# Reading a nanobody interface on a Bradyrhizobium antitoxin-like protein

A tyrosine in the target's last helix is the landmark of this site, set among alanines, glycines and isoleucines, with acidic residues to either side. The target is an antitoxin Xre/MbcA/ParS-like toxin-binding domain-containing protein from Bradyrhizobium, and the binder is a 124-residue nanobody (VHH). All structures and binding effects here are model predictions, so experiments might disagree.

Target sequence: MTRNEYVRHSKEHALSLLKAGRAHEAVAWMMTNMRVSPSFRIPREIHAIGICAAAANDAAGVRAYIEGFV

Starting nanobody: QVQLQQSGGGLVQAGGSLRLSCAASGRTSSILLTGWFRQAPGKEREFVGGILSGGSSATYADSVRGRFTISRDDAKATVYLQMNSLKPEDTAVYYCATLTRGSGGYGSGTYDIWGQGTQVTVSS

Structure prediction before any mutation:
């Protein structure tokens, strides 16, 4: 699986969790999948914002968080 | 391309308030995240807080949580940093910076466009 395919599949799953109302799981999924790939060097504040958006039930914020991974 | 113009800042007494502005121009639809950073003399630059380009959620460094608030005005493509209950320790040059869709999104590991900086000085 290429890097681009890995990212796309991870985002698709996270977005499906979000659509099902499972925002915390969507963020956790992204955090886990982006962290296990050593080629991703993601600032801590990115994940912190995603967590905050999920805690606030900010669906637009969680979507924005997910969509920024490329 | 995105350009950032900062405004606000200045000298204020401890306990006072200031609002910094970060106005974006150019390809503003490419912005994913706007962050605020500060650097005091002799110190490394530190993250203050950040806001996504969508939704309303922001995060803050522990040292400013509860005192600083970040907001976004999409019509003006402007992000604000409202600083309340200012302390002498908050004295620094403040920078806004954006992470854009460019070649890497979040995976680039860095903010790619930076504002010019503005001095905030808090006197006791």
């Amino acid at each position: 699986m290429t890097r681009n395919e890995y990212v796309r599949h991870s985002k698709e799953h996270a977005l499906s969790l979000l659509k099902a109302g499972r925002a915390h799981e969507a963020v956790a999924w992204m955090m886990t999948n982006m962290r296990v790939s050593p080629s991703f060097r993601i600032p801590r504040e990115i994940h912190a914002i995603g967590i905050c958006a999920a805690a606030a039930n900010d669906a637009a914020g969680v979507r924005a968080y997910i969509e920024g991974f490329v | 391309q995105v350009q950032l113009q900062q405004s606000g800042g200045g000298l204020v007494q401890a306990g006072g308030s200031l609002r910094l502005s970060c106005a974006a121009s150019g390809r503003t639809s490419s912005i994913l995240l706007t962050g605020w950073f500060r650097q005091a003399p002799g110190k490394e630059r530190e993250f203050v807080g950040g806001i996504l380009s969508g939704g309303s959620s922001a995060t803050y460094a522990d040292s400013v949580r509860g005192r600083f608030t970040i907001s976004r005005d999409d019509a003006k493509a402007t992000v604000y940093l409202q600083m309340n209950s200012l302390k002498p320790e908050d004295t620094a040059v403040y920078y806004c910076a954006t992470l854009t869709r460019g070649s890497g999104g979040y995976g680039s590991g860095t903010y790619d466009i930076w504002g010019q900086g503005t001095q905030v000085t808090v006197s006791s």

Numbering runs sequentially along each chain rather than following an antibody scheme. At the start, the nanobody meets the target with all three variable loops, CDR1, CDR2 and CDR3, and with framework residue F47. Each candidate is made from, and compared with, the best design so far, called the parent.

## 1. L33->V

L33 in CDR1 rests against target I46. Shortening it to valine is predicted to be beneficial, and this candidate becomes the parent. V33 keeps the contact, while binder Y111 gains one with target P43. The smaller hydrophobic side chain may let neighboring residues settle more comfortably.

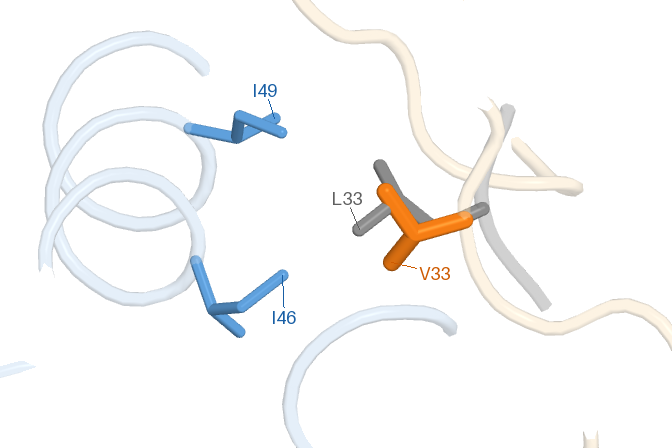
L33->V is shown beside target I46 and I49, with the old side chain gray, the new one orange and target residues blue. These views use one predicted model apiece and draw its polar contacts as dashes; the text goes by what most predictions agree on, which may be fewer bonds.

## 2. G54->Y, S56->R, G104->Y, G107->A

In CDR2, G54 grazes target A60, G61 and A64, and the S56 backbone hydrogen-bonds to target D58. In CDR3, G104 brushes target V70, and G107 target R41 and I42. Together the substitutions are predicted to be beneficial, and all four carry forward.

Y54 now lies against target A64. R56 keeps the backbone bond, adds packing and a salt bridge with target D58, and hydrogen-bonds to the backbone of target A56. Y104 meets target R3, while A107 remains peripheral. Binder L52 loses contact with target G61, and binder G109 its backbone bond to target R41. Added packing and charge pairing plausibly outweigh these losses, though no single substitution can take the credit.

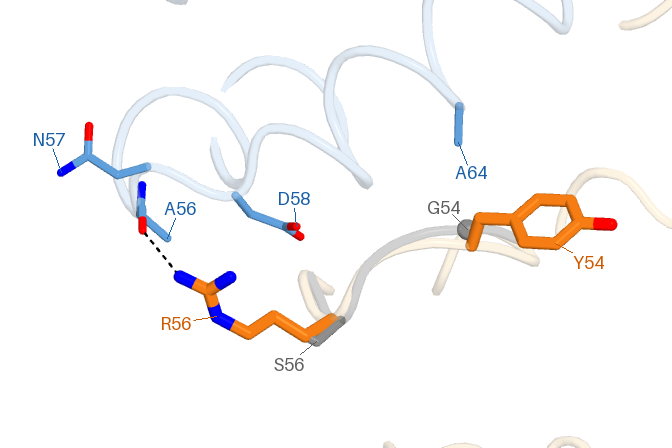
S56->R and G54->Y are shown with target A56, N57, D58 and A64.

## 3. Y106->G

Y106 in CDR3 nestles among target I42, I46, Y65, G68 and F69. It hydrogen-bonds to the target backbone at A64 and Y65, and its own backbone pairs with that of G68. Glycine is predicted to be strongly deleterious, so the parent stays.

G106 only skims target R3 and S39. Binder Y104 moves onto target I42 and I46, and binder L52 trades target A64 and Y65 for G61. The tyrosine appears to be an anchor whose removal rearranges the interface.

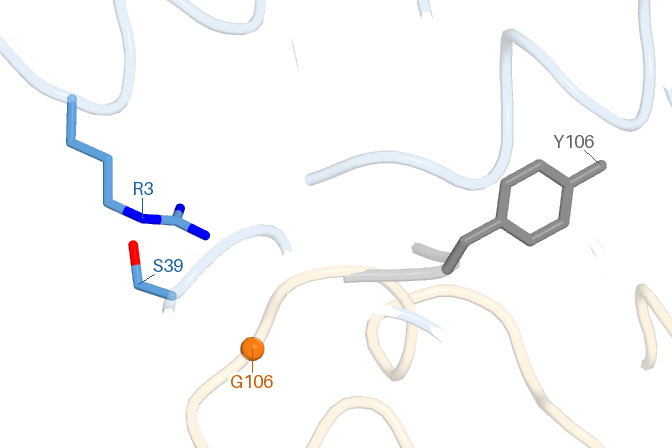
Y106->G is shown with target R3 and S39, the old binder overlaid on the new pose.

## 4. R56->K

R56 in CDR2 forms a salt bridge with target D58 and bonds to the backbone of target A56. The change to lysine is predicted to be neutral and is not adopted. K56 retains only its backbone hydrogen bond to target D58, suggesting that arginine's extra contacts add little. A salt bridge must repay the cost of stripping water from both charges, so its net value can be small.

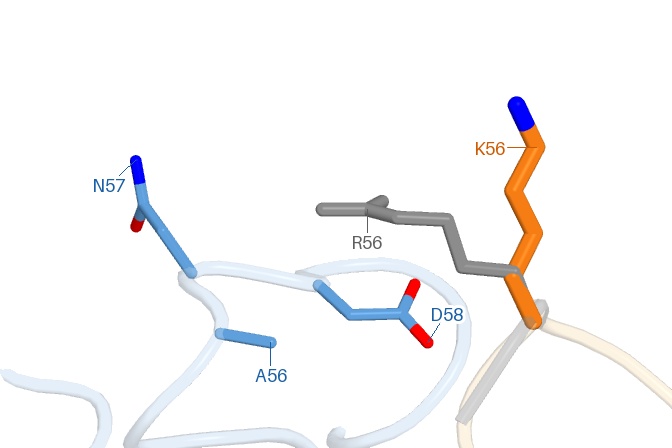
R56->K is shown with target A56, N57 and D58.

## 5. Y104->P

Y104 in CDR3 leans on target R3. Proline here is predicted to be strongly deleterious, and tyrosine stays. P104 just reaches target V70, while binder L52 loses target A64 and binder L99 loses target P43. Proline restricts the backbone and lacks an amide hydrogen, so it may distort the loop that presents Y106.

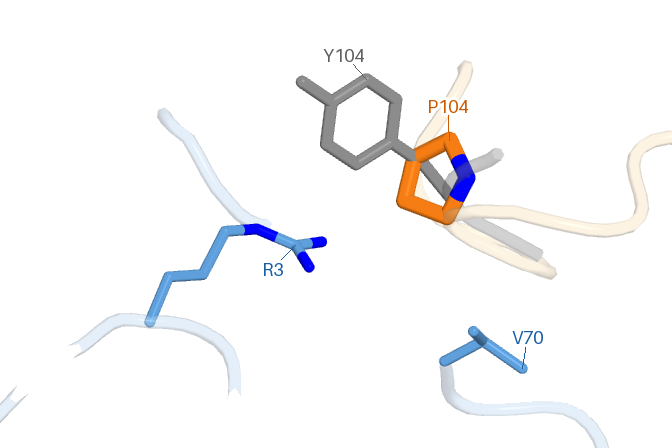
Y104->P is shown with target R3 and V70.

## 6. L32->F, L52->D, G55->D, Y111->M

L32 in CDR1 contacts target G68. In CDR2, L52 covers target I49, A64 and Y65, and G55 grazes target D58, A60 and G61. Y111 in CDR3 touches target P43 and hydrogen-bonds to target E45. The combination is predicted to be strongly deleterious and is discarded.

The candidate cannot be placed reliably on the target, so its contacts are unknown. Putting a charged aspartate on a hydrophobic patch is one plausible cause among several.

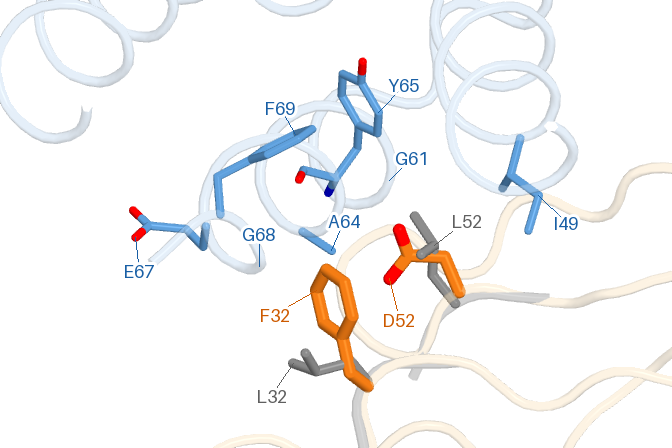
L52->D and L32->F are overlaid on the earlier pose, with target residues including I49, A64, Y65 and G68.

## 7. S53->G

S53 in CDR2 makes no consistent contact with the target. Removing its side chain is predicted to be beneficial, giving a new parent. G53 has no lasting contact either, but its neighbor Y54 now also rests on target R63. Glycine allows backbone angles that serine disfavors, which may help the loop position that ring.

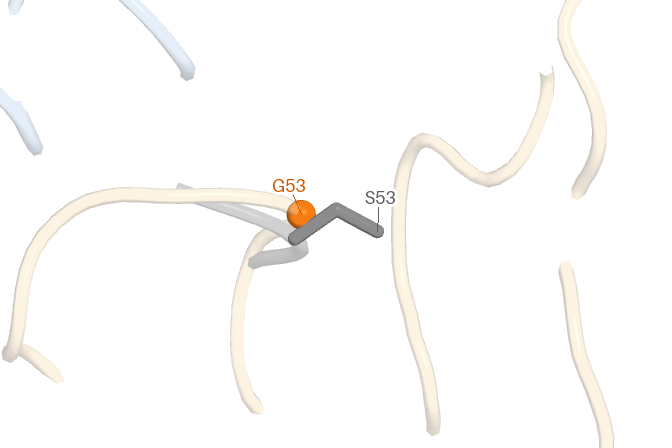
S53->G is shown with no target residue near enough to draw.

## 8. G50->N, Y54->F, R101->Y, A107->S

In CDR2, G50 brushes target I49, and Y54 lies across target A60, R63 and A64. In CDR3, R101 skims target E67 and V70, and A107 skims target R3 and S39 through I42. This set is predicted to be strongly deleterious, leaving the parent unchanged.

No dependable binding arrangement emerges. Asparagine might crowd the space glycine leaves, or the Y54 hydroxyl might matter, but the effects cannot be separated.

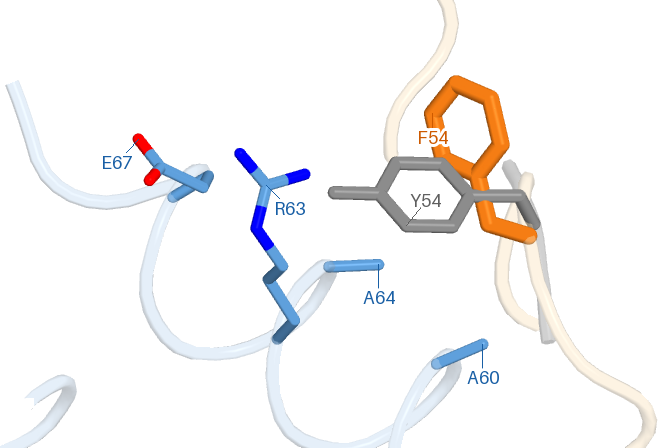
Y54->F is shown with target A60, R63, A64 and E67.

## 9. G55->L, A58->G, L99->Y, G105->R

L99 in CDR3 sits against target P43. The others make only glancing contacts: G55 with target D58, A60 and G61, A58 with target I49 and C52, and G105 with target G68 and V70. A strongly deleterious effect is predicted, and none is kept.

The nanobody's placement becomes uncertain, so contacts offer no explanation. Three substitutions add considerable bulk, which could crowd the interface or reshape CDR2 and CDR3.

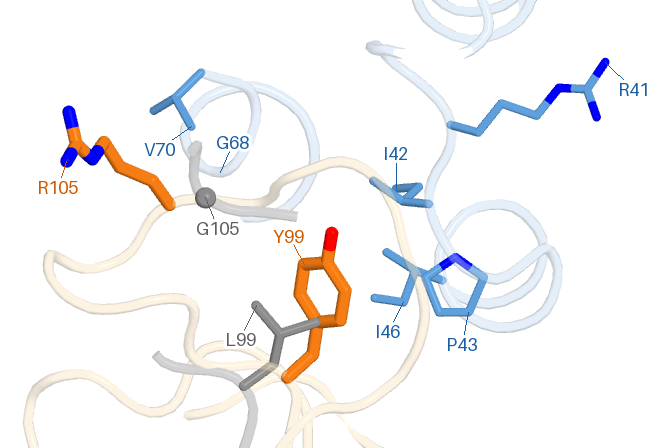
L99->Y and G105->R are shown with target R41, I42, P43, I46, G68 and V70.

## 10. L52->N

L52 in CDR2 spans target I49, A64 and Y65. Asparagine, similar in size but polar, is predicted to be strongly deleterious, so leucine remains.

Of those partners, N52 keeps only I49, which binder V33 now also touches. Binder Y54 loses target R63, and binder R56 loses its bond to target A56 and its packing against target D58. An amide probably suits this nonpolar patch poorly, unsettling the rest of CDR2.

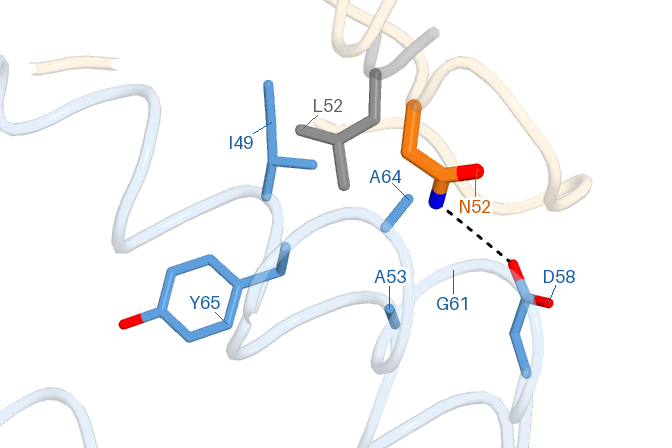
L52->N is shown with target I49, A53, D58, G61, A64 and Y65.

## 11. S103->R

S103 in CDR3 lightly contacts target V70. Arginine is predicted to be neutral, and the parent is retained. R103 makes the same faint contact, so its added length and charge probably extend into solvent.

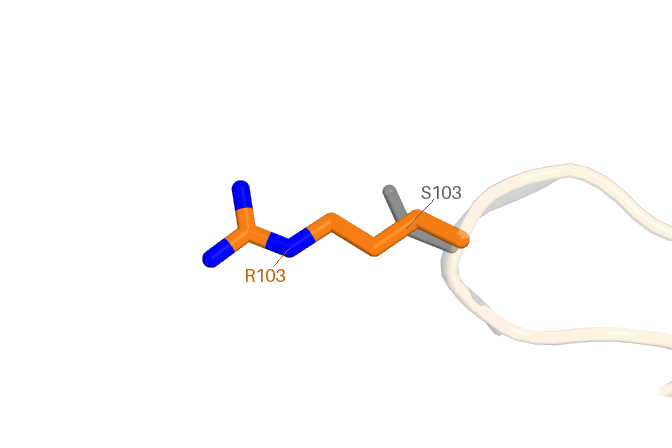
S103->R is shown with no target residue within drawing range.

## 12. Y104->R

In the current parent, Y104 only grazes target R3 and V70. The prediction for arginine is neutral, and it is not carried forward. R104 brushes target S39 and V70. The aromatic ring thus seems dispensable, supporting the idea that proline's penalty here arises from the backbone.

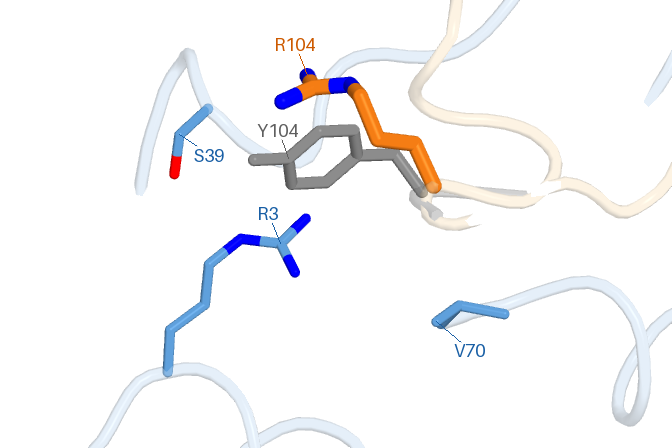
Y104->R is shown with target R3, S39 and V70.

## 13. Y106->M

Binder Y106 fills the space between target I42, I46, Y65, G68 and F69 while hydrogen-bonding to the target backbone. Methionine is predicted to be strongly deleterious and is rejected.

M106 leaves that site and merely skims target S39 and R41, although binder Y111 gains contact with target P43. Hydrophobicity alone appears insufficient, since a flexible thioether supplies neither a flat ring nor a hydroxyl.

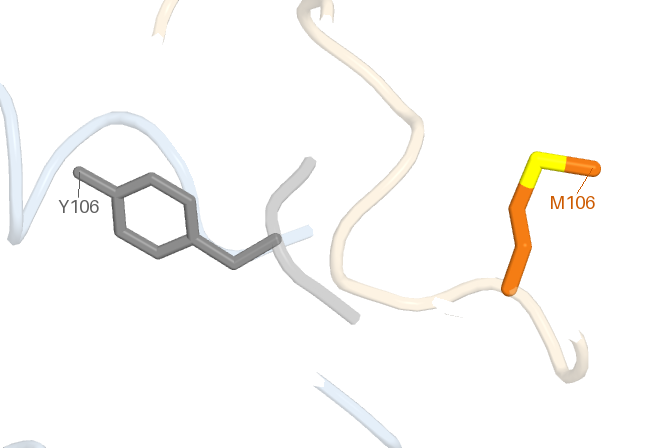
Y106->M is shown with the old binder overlaid on the new pose and no target residue close enough to draw.

## 14. L32->Q, V33->M, Y106->S, Y111->V

In CDR1, L32 meets target G68 and V33 meets target I46. In CDR3, Y106 occupies its site beside target Y65, and Y111 hydrogen-bonds to target E45. Changing all four is predicted to be strongly deleterious, and the parent stands.

The modelled complex is too uncertain to interpret. Losing Y106 is a likely contributor given candidates 3 and 13, though the other substitutions may add to the cost.

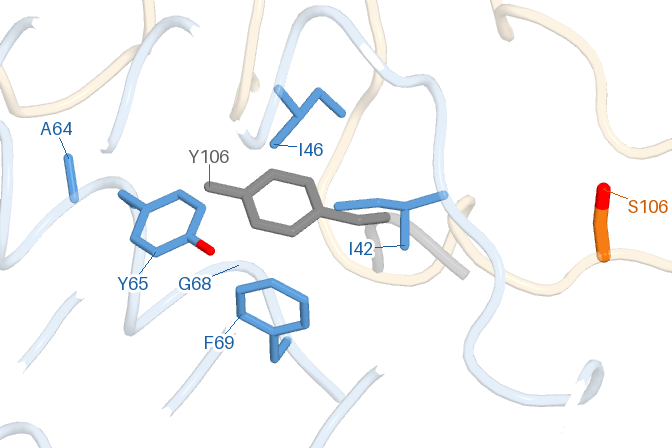
Y106->S is overlaid on the earlier pose, with target I42, I46, A64, Y65, G68 and F69.

## 15. L32->I, Y54->I, Y104->H, G109->Y

L32 touches target G68, and Y54 covers target A60, R63 and A64. In CDR3, Y104 grazes target R3 and V70, and G109 grazes target P43. This candidate is predicted to be strongly deleterious and is set aside.

I32 keeps target G68, I54 holds only target A60, and H104 brushes target V70. Y109 gains packing against target R41 and I42 and a hydrogen bond to the backbone of target V70. Meanwhile, binder L52 loses target A64 and binder L99 loses target P43. The new contacts apparently fail to compensate for disturbing the established ones.

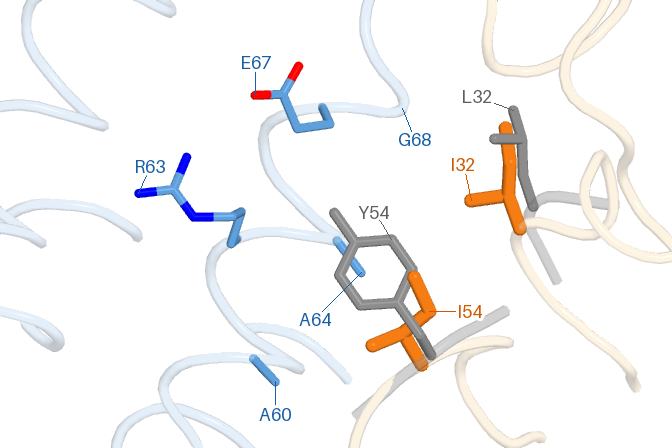
Y54->I and L32->I are shown with target A60, R63, A64, E67 and G68.

## 16. L52->V, R101->T, S103->I, Y106->S

Binder L52 and Y106 both press against target Y65 and the surrounding nonpolar surface. R101 skims target E67 and V70, and S103 also brushes that valine. The predicted effect is strongly deleterious, so nothing carries forward.

No trustworthy placement is found. Shrinking both L52 and Y106 plausibly removes central packing, although the individual contributions are unresolved.

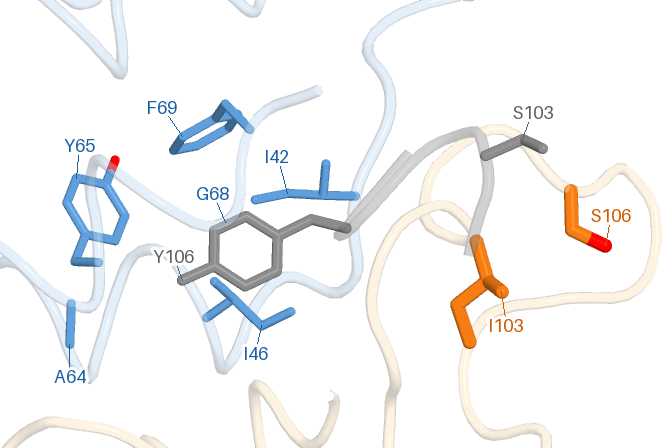
Y106->S and S103->I are overlaid on the earlier pose, with target I42, I46, A64, Y65, G68 and F69.

## 17. L52->G

L52 bridges target I49, A64 and Y65. Deleting its side chain is predicted to be strongly deleterious, and the parent keeps leucine.

G52 scarcely reaches target I49, and binder Y54 loses target A60 and R63. Binder V33 picks up target I49, and binder S57 target C52. Together with the asparagine result, this suggests that the position needs both bulk and nonpolar character.

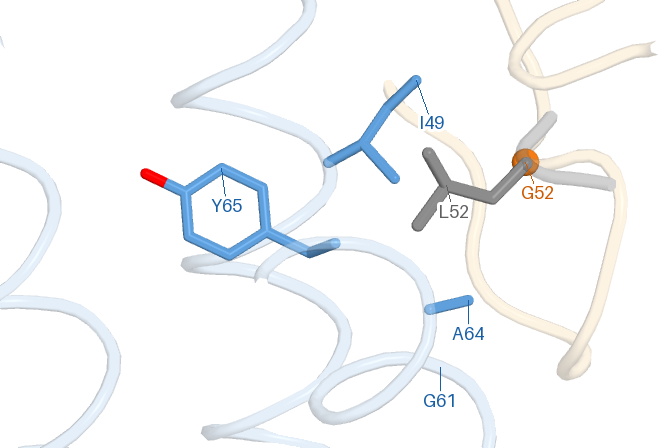
L52->G is shown with target I49, G61, A64 and Y65.

## What this target wants from a binder

The best design is candidate 7, which carries L33->V, S53->G, G54->Y, S56->R, G104->Y and G107->A. It is predicted to be a large improvement on the start, and its interface is modelled with confidence.

Final nanobody: QVQLQQSGGGLVQAGGSLRLSCAASGRTSSILVTGWFRQAPGKEREFVGGILGYGRSATYADSVRGRFTISRDDAKATVYLQMNSLKPEDTAVYYCATLTRGSYGYASGTYDIWGQGTQVTVSS

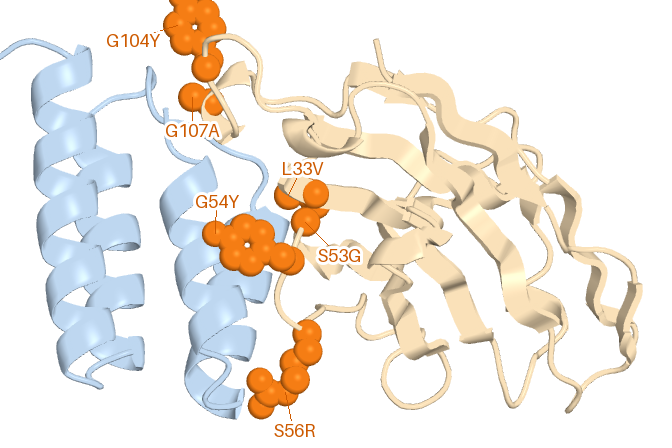
The whole final complex is shown with the target pale blue, the binder pale orange and side chains that differ from the start as orange spheres.

The predictions favor an interface built on binder Y106 and L52, both against target Y65. Position 106 suits tyrosine, which combines ring packing with hydrogen bonds to the target backbone. Position 52 suits a leucine-sized hydrophobic side chain that also reaches target I49 and A64.

Around them, the predictions favor valine at 33 against target I46 and a flexible glycine at 53. The favored design also lays Y54 over target A60, R63 and A64, and hydrogen-bonds S57 to target D58 and Y111 to target E45, though none of these is tested alone. Binder position 56 accepts arginine or lysine, and 103 and 104 tolerate arginine.

The predictions argue against replacing Y106, making L52 polar or tiny, and putting proline at 104. Extra contacts at the rim appear to be worth little if the central packing loosens.